An aspartate on an exposed helix is the most distinctive residue of the site considered here, offering a negative charge right beside a patch of hydrophobic side chains. It belongs to the target, an HTH cro/C1-type domain-containing protein from Pseudomonadota. The binder is an antibody Fv, and all its structures and binding effects described here are computed, not measured.

Target sequence: MSEHKATRNKDRCPSHPGAVIADILDDIDISKTEIASRLDLSRQHLYDLLAGRKPLSPQAAVKVAKALGGSPESWLRMQAAYDAWHATREVDVSHIRPIKAA

Starting design: VH: QVQLQQSGPRLVRPSQTLSLTCAISGDSINSASTAWSWIRQSPSRGLEWLGRTFPKFVGYNDYAVSVKSRITVNPDTSRNQFTLQLNSVTPEDTALYYCARSRFLFKEGRGYYFDYWGQGTLVTVSS VL: QSALTQPASVSGSPGQSITISCTGTSSDVERLNYINWYQQHPDKAPKVLLYEVSKRPSGVSSRFSGSKSGNTASLTISGLQAEDQADYHCSSSGLFDPPVFGGGTKLTVL

A model of the two together, with the target as the first chain:
Amino acid sequence: MSEHKATRNKDRCPSHPGAVIADILDDIDISKTEIASRLDLSRQHLYDLLAGRKPLSPQAAVKVAKALGGSPESWLRMQAAYDAWHATREVDVSHIRPIKAA
Amino acid sequence: QVQLQQSGPRLVRPSQTLSLTCAISGDSINSASTAWSWIRQSPSRGLEWLGRTFPKFVGYNDYAVSVKSRITVNPDTSRNQFTLQLNSVTPEDTALYYCARSRFLFKEGRGYYFDYWGQGTLVTVSS
Amino acid sequence: QSALTQPASVSGSPGQSITISCTGTSSDVERLNYINWYQQHPDKAPKVLLYEVSKRPSGVSSRFSGSKSGNTASLTISGLQAEDQADYHCSSSGLFDPPVFGGGTKLTVL
């Protein structure tokens, strides 16, 4: 995270947005099966999301924002932080040079 | 019965770092669905949100674009408090600084509001 | 720069009703679903009066009500009282979005 934010200088993996959704859902007295139905998601998709096994897709972010609040942009920013942390550690860029303007 | 008690210097010189502390009683800094913010107020700009920390969730700190290059908000879970550090201050950073709590509970709606505020700290930045 | 515009001041007499507006830009109509209102007496921190346009926290008088039409949210204070003299701030605070505050409105009770 190098652009405009204060240093995220911990090497800790950012929380997956599914963890935040799970926290919200713990405040709701409705079964996960019913919640999946209301979100227009399969039960398995909801469980995978809450466990952090699947990314929050743009389509799912729109549904989550409508049902639980927030905006698709805010939910996707959380997912992007999680993905960037992993990609930065998994992608080898040692042979890639900055491109200079001619 | 949540209370936010602020502390820190009231006079800071230009180019230095402004540091403020907000101590929390009646609640835990790690409470579920809870964020902790710094907000400042001046006659020229009114209320201005600066940034927040979500200590329960890693990497969820967020900062206003206007200060993002100079600000850090840090939780201190062992002391149940959080801090503001604003680097390289100028006289334009003179303001009344508040800490505040917000919660995002589904029962309360799909947004959030600041339900508890510190007492405010007037910080003057001058030579 | 505030994305929420409020009148700088409004006034009313005891017993009257007054309305304070909070207008967003045309591109921010959906953010007006998350308008909060805060009351601030001199030398005090703001105190929330309404959230999510019209919802009232426990302990807030029913004299305070809120509404929204198009890109304008409104706070209405009925039965105006001397202690209502204060500054009033609107803000937009969608879940996990950075909050935005209006410029504030000074209410004078004549």

Binder residues are labelled HC for the heavy chain and LC for the light chain, and unlabelled residues belong to the target. Numbering runs sequentially along each chain and follows no antibody convention. Each mutant is made from the running best, initially the starting design, and compared with it.

HC Phe106→Asn, in CDR-H3, leaves predicted affinity about level. The phenylalanine rests against Ile28 and Leu68 and hydrogen-bonds through its backbone to Asp27, whereas the asparagine finds no lasting partner. The pose shifts and HC Leu105 settles against Ile24 and Ile28, which may compensate for the missing ring. The substitution is not kept.

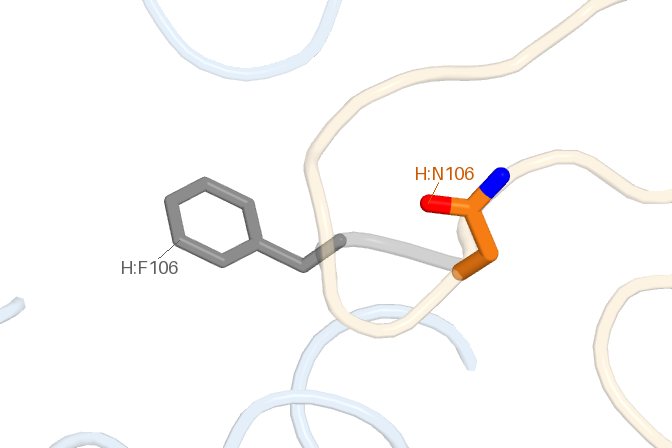
HC Phe106→Asn, with the old binder laid onto the new pose, the old side chain gray and the new one orange; target residues, blue in close-ups, are too distant to appear here. The close-ups each come from a single predicted structure, whose polar contacts are dashed; some don't hold up in repeat predictions, and the text doesn't count them.

With HC Arg110→Ser, also in CDR-H3, predicted affinity falls. The arginine hydrogen-bonds to the backbone of Ala67 and lies along Leu68 and Gly69, where a target helix gives way to a loop. Serine is probably too short to do the same, but the mutant cannot be placed reliably, so its contacts are unknown.

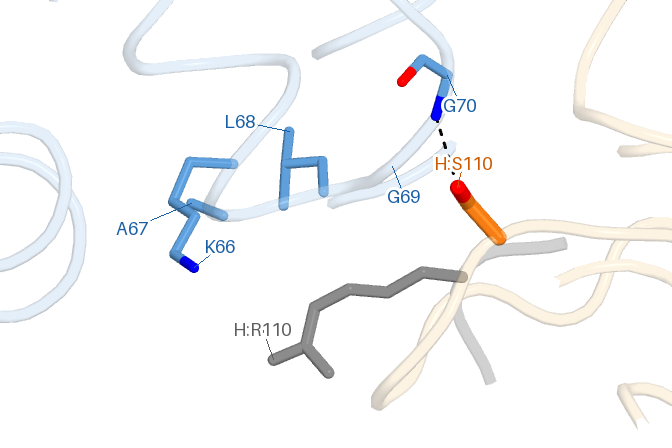
HC Arg110→Ser beside target residues Lys66 to Gly70.

HC Ala32→Asn, in CDR-H1, is expected to make little difference. Both residues merely graze Asp23, so the neutral amide appears to add nothing locally, although LC Leu95 picks up a contact with Trp75. The alanine stays.

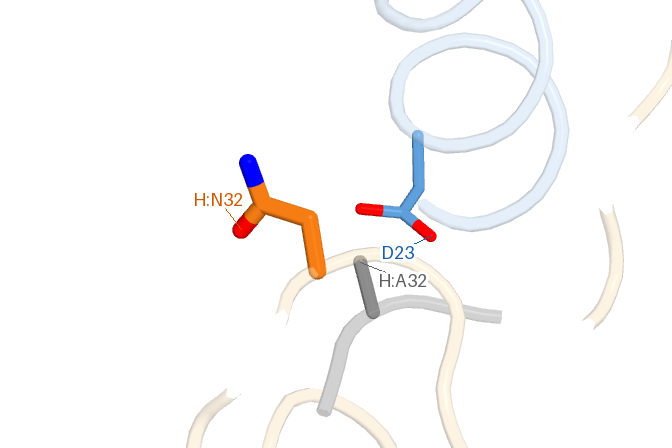
HC Ala32→Asn with target Asp23.

HC Arg110→Leu is expected to hurt. The modelled pose is again too uncertain to show what replaces the arginine's contacts with Ala67, Leu68 and Gly69. Since neither a small polar residue nor a hydrophobic one serves, the position plausibly needs both reach and a hydrogen-bond donor.

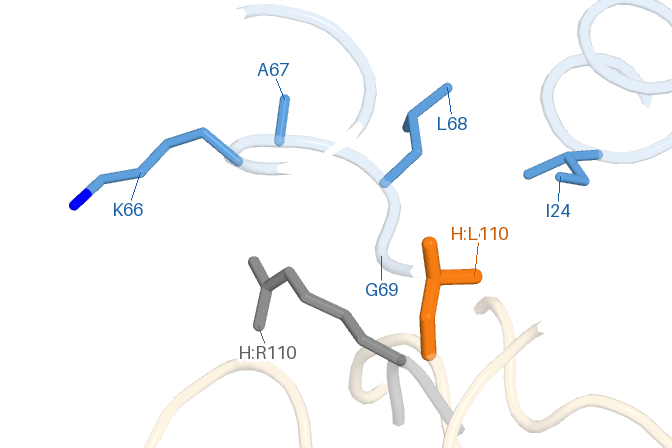
HC Arg110→Leu with target Ile24 and Lys66 to Gly69.

Predicted affinity rises with HC Ala32→Lys. Where alanine only brushes Asp23, lysine lies against it and forms a salt bridge with Asp27, one helical turn along. A long, positive side chain seems well matched to this acidic face, even though LC Phe96 loses touch with Ile24. This mutant becomes the running best.

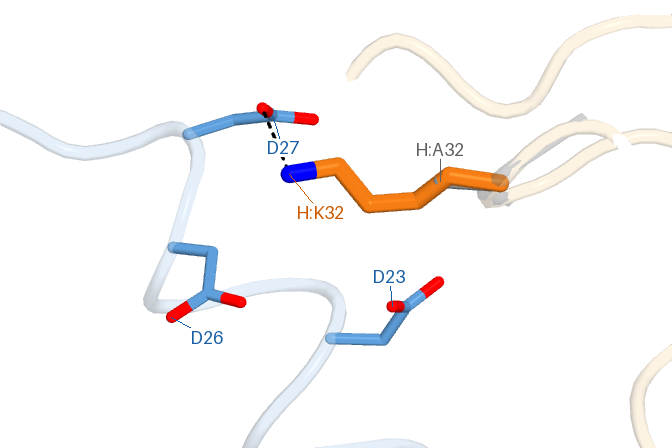
HC Ala32→Lys with target Asp23, Asp26 and Asp27.

In CDR-L3, LC Phe96→Val leaves predicted affinity essentially unchanged. The ring contacts Val20, Trp75 and Met78; in a shifted pose, valine keeps Trp75 and Met78 and exchanges Val20 for Ser74. LC Asp97 also gains a hydrogen bond to the Ser71 backbone. A smaller hydrophobic residue apparently suffices, but the running best retains phenylalanine.

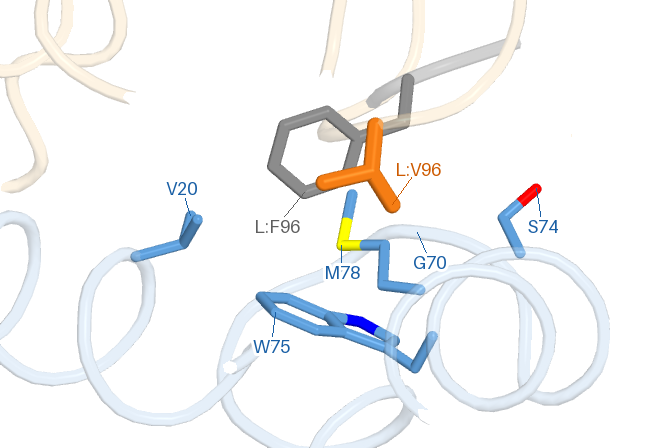
LC Phe96→Val among target Val20, Gly70, Ser74, Trp75 and Met78.

At the neighbouring position, LC Leu95→Gly makes predicted affinity fall. Leucine covers Gly69 and Gly70, whose lack of side chains lets it approach the target backbone closely, while glycine hardly reaches them. HC Arg110 also loses its hydrogen bond to Ala67, suggesting that the leucine helps to steady this whole corner of the interface.

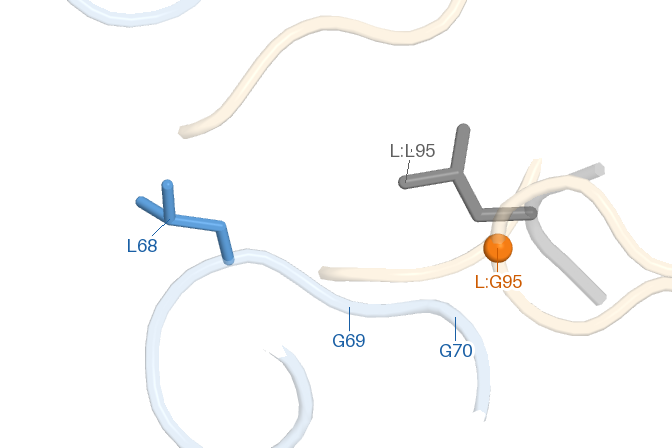
LC Leu95→Gly opposite target Leu68, Gly69 and Gly70.

LC Leu95→Ile is expected neither to help nor to hurt. Isoleucine covers the same glycines, and as the pose adjusts, hydrogen bonds form between the LC Phe96 backbone and Ser74 and between LC Asp97 and the Ser71 backbone. Aliphatic bulk seems to matter here more than its exact branching. Leucine is retained.

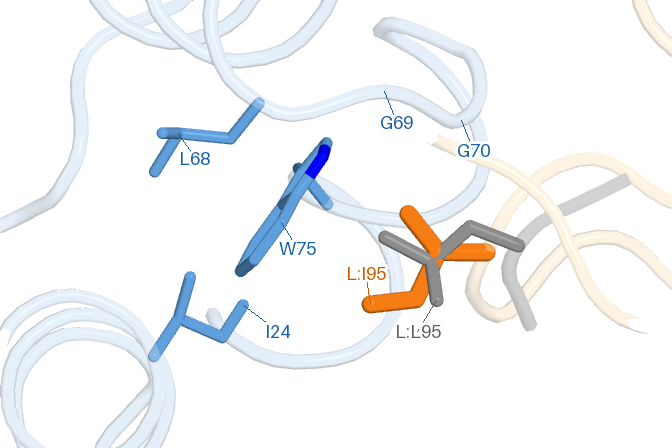
LC Leu95→Ile with target Ile24, Leu68, Gly69, Gly70 and Trp75.

Predicted affinity falls with HC Lys32→Pro. The salt bridge to Asp27 disappears, the contact with Asp23 dwindles and the pose moves. Loss of the charge is the simplest explanation, though proline may also constrain the CDR-H1 backbone unfavourably.

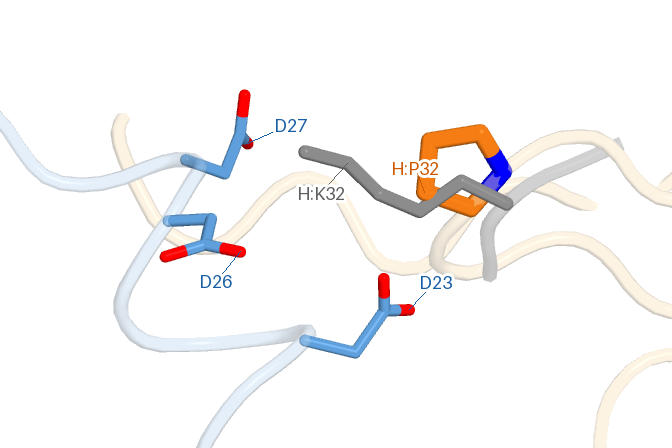
HC Lys32→Pro near target Asp23, Asp26 and Asp27.

LC Phe96→Ser is expected to hurt binding. Serine hydrogen-bonds through its backbone to Ser74 but gives up the ring's packing against Val20, Trp75 and Met78. In the altered pose, HC Arg110 loses Ala67 and Gly69, and LC Leu95 also leaves Gly69. Given that valine is tolerated, the likely requirement is nonpolar surface, whether aromatic or not.

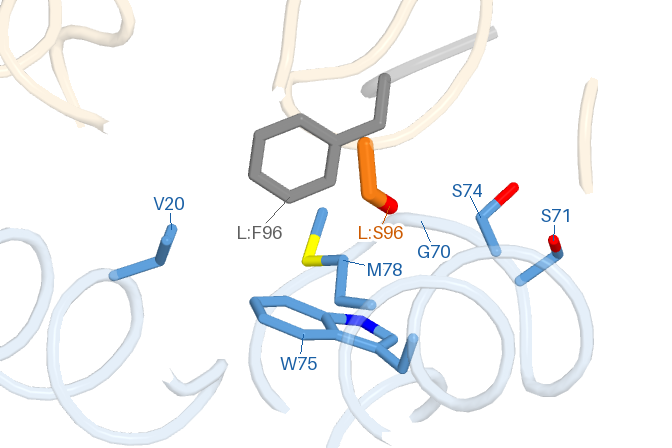
LC Phe96→Ser with target residues including Val20, Ser74, Trp75 and Met78.

In CDR-H2, HC Lys56→Phe brings a fall in predicted affinity. The ring still touches Asp23 but cannot reproduce the lysine's salt bridge to it. The pose shifts, parting the HC Ser33 backbone from Asp23 and HC Phe57 from Ala19. Covering a carboxylate while removing its countercharge is probably costly, and the lysine stays.

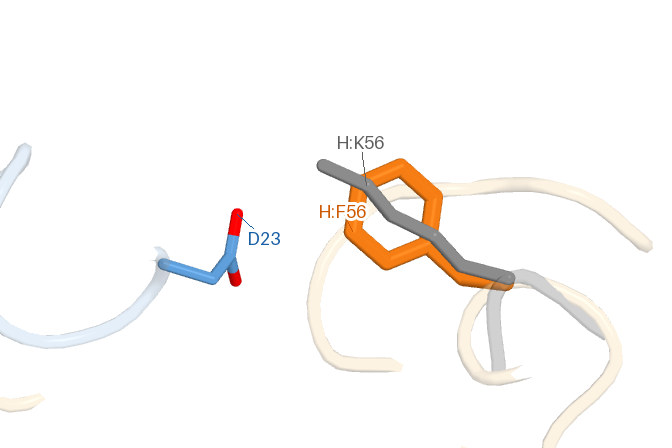
HC Lys56→Phe beside target Asp23.

HC Ser33→Leu, in CDR-H1, is expected to help. Serine hydrogen-bonds to Asp23 through both its side chain and its backbone; leucine instead rests against Asp23 and extends to Ile24. The added hydrophobic packing seems to outweigh the lost bonds, perhaps because HC Lys56 already supplies the aspartate with a partner. The leucine joins HC Lys32 in the running best.

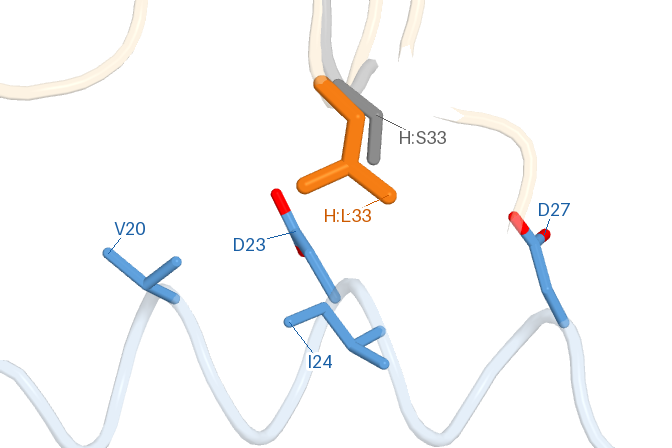
HC Ser33→Leu with target Val20, Asp23, Ile24 and Asp27.

With HC Tyr60→Ile, in CDR-H2, predicted affinity falls steeply. The tyrosine hydrogen-bonds to the Ser15 backbone and fits against Ser15, Val20 and Met78, bridging separate stretches of the target. Isoleucine keeps none of this and meets Arg77 and Ala81 in a displaced pose. HC Lys32 loses its salt bridge to Asp27 and HC Phe104 its contact with Ile24, which suggests that the tyrosine helps position the whole binder.

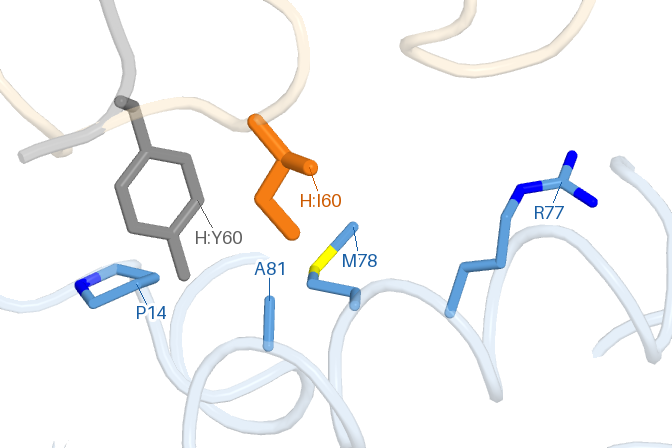
HC Tyr60→Ile, with the old binder laid onto the new pose, near target Pro14, Arg77, Met78 and Ala81.

HC Tyr60→Asn is likewise expected to hurt severely. Asparagine loses the tyrosine's hold on Ser15 and Val20 and only skims Arg77 and Met78. The binder shifts, and Asp27 trades its salt bridge with HC Lys32 for hydrogen bonds to the backbones of HC Phe106 and HC Lys107. Neither polarity nor hydrophobicity alone appears to replace a long aromatic side chain tipped with a hydroxyl.

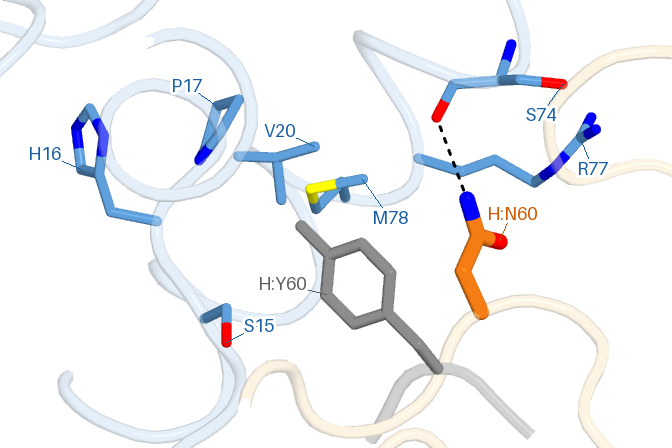
HC Tyr60→Asn with target residues including Ser15, Val20, Arg77 and Met78.

For HC Phe57→Tyr, in the same loop, predicted affinity rises. The ring stays against Val20 and Asp23, relinquishes Ser15 and Ala19, and gains a hydrogen bond to Asp23. Elsewhere, LC Phe96 comes into contact with Ser74. The benefit plausibly comes from offering the carboxylate a donor while preserving aromatic packing. The tyrosine is carried forward into the running best.

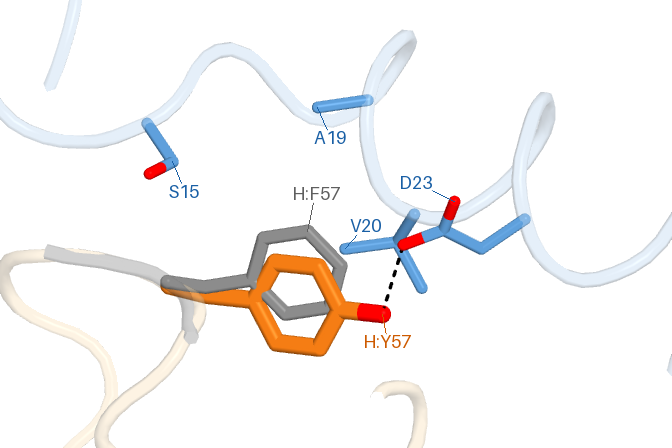
HC Phe57→Tyr among target Ser15, Ala19, Val20 and Asp23.

HC Lys32→Tyr is expected to hurt. In the running best, the lysine now forms salt bridges with both Asp26 and Asp27. Tyrosine preserves only the packing against Asp23, and the salt bridge from HC Lys56 to Asp23 is lost as well. Taken with alanine, asparagine and proline, this points to charge, more than bulk, as the source of the lysine's advantage.

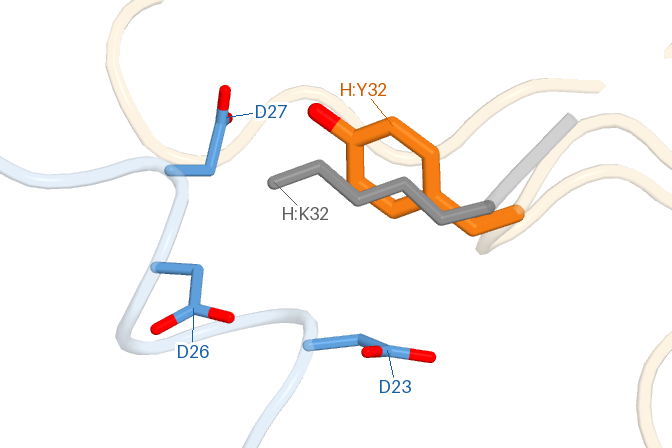
HC Lys32→Tyr facing target Asp23, Asp26 and Asp27.

The best design overall combines HC Ala32→Lys, HC Ser33→Leu and HC Phe57→Tyr. It is predicted to bind far better than the starting design, and its interface is modelled with confidence.

Final design: VH: QVQLQQSGPRLVRPSQTLSLTCAISGDSINSKLTAWSWIRQSPSRGLEWLGRTFPKYVGYNDYAVSVKSRITVNPDTSRNQFTLQLNSVTPEDTALYYCARSRFLFKEGRGYYFDYWGQGTLVTVSS VL: QSALTQPASVSGSPGQSITISCTGTSSDVERLNYINWYQQHPDKAPKVLLYEVSKRPSGVSSRFSGSKSGNTASLTISGLQAEDQADYHCSSSGLFDPPVFGGGTKLTVL

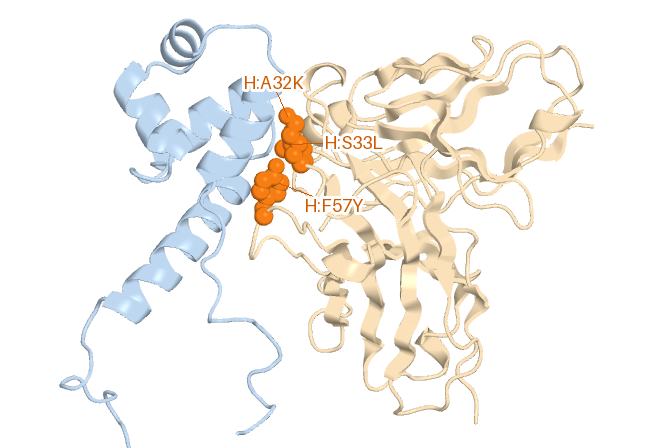
The whole final complex, with the target pale blue, the binder pale orange and the side chains that differ from the start as orange spheres.

The predictions favour a binder that meets the target's acidic helix with positive charge and covers the adjacent nonpolar surface. HC Tyr60 is the most sensitive position tested, apparently needing both a ring for Val20 and Met78 and a donor for the Ser15 backbone. Nearby, HC Val58 pairs backbone to backbone with Ser15, although no mutant tests it. Along the helix, the preferred residues are lysine at HC 32 for Asp26 and Asp27, lysine at HC 56 and tyrosine at HC 57 for Asp23, and leucine at HC 33 to reach Ile24.

Across the rest of the site, the predictions favour arginine at HC 110 for the Ala67 backbone, leucine or isoleucine at LC 95 over Gly69 and Gly70, and a hydrophobic residue at LC 96 against Trp75, while HC 106 tolerates asparagine in place of its ring. They argue against neutral replacements for these lysines or the arginine, against glycine at LC 95 or serine at LC 96, and most strongly against a smaller residue in place of HC Tyr60.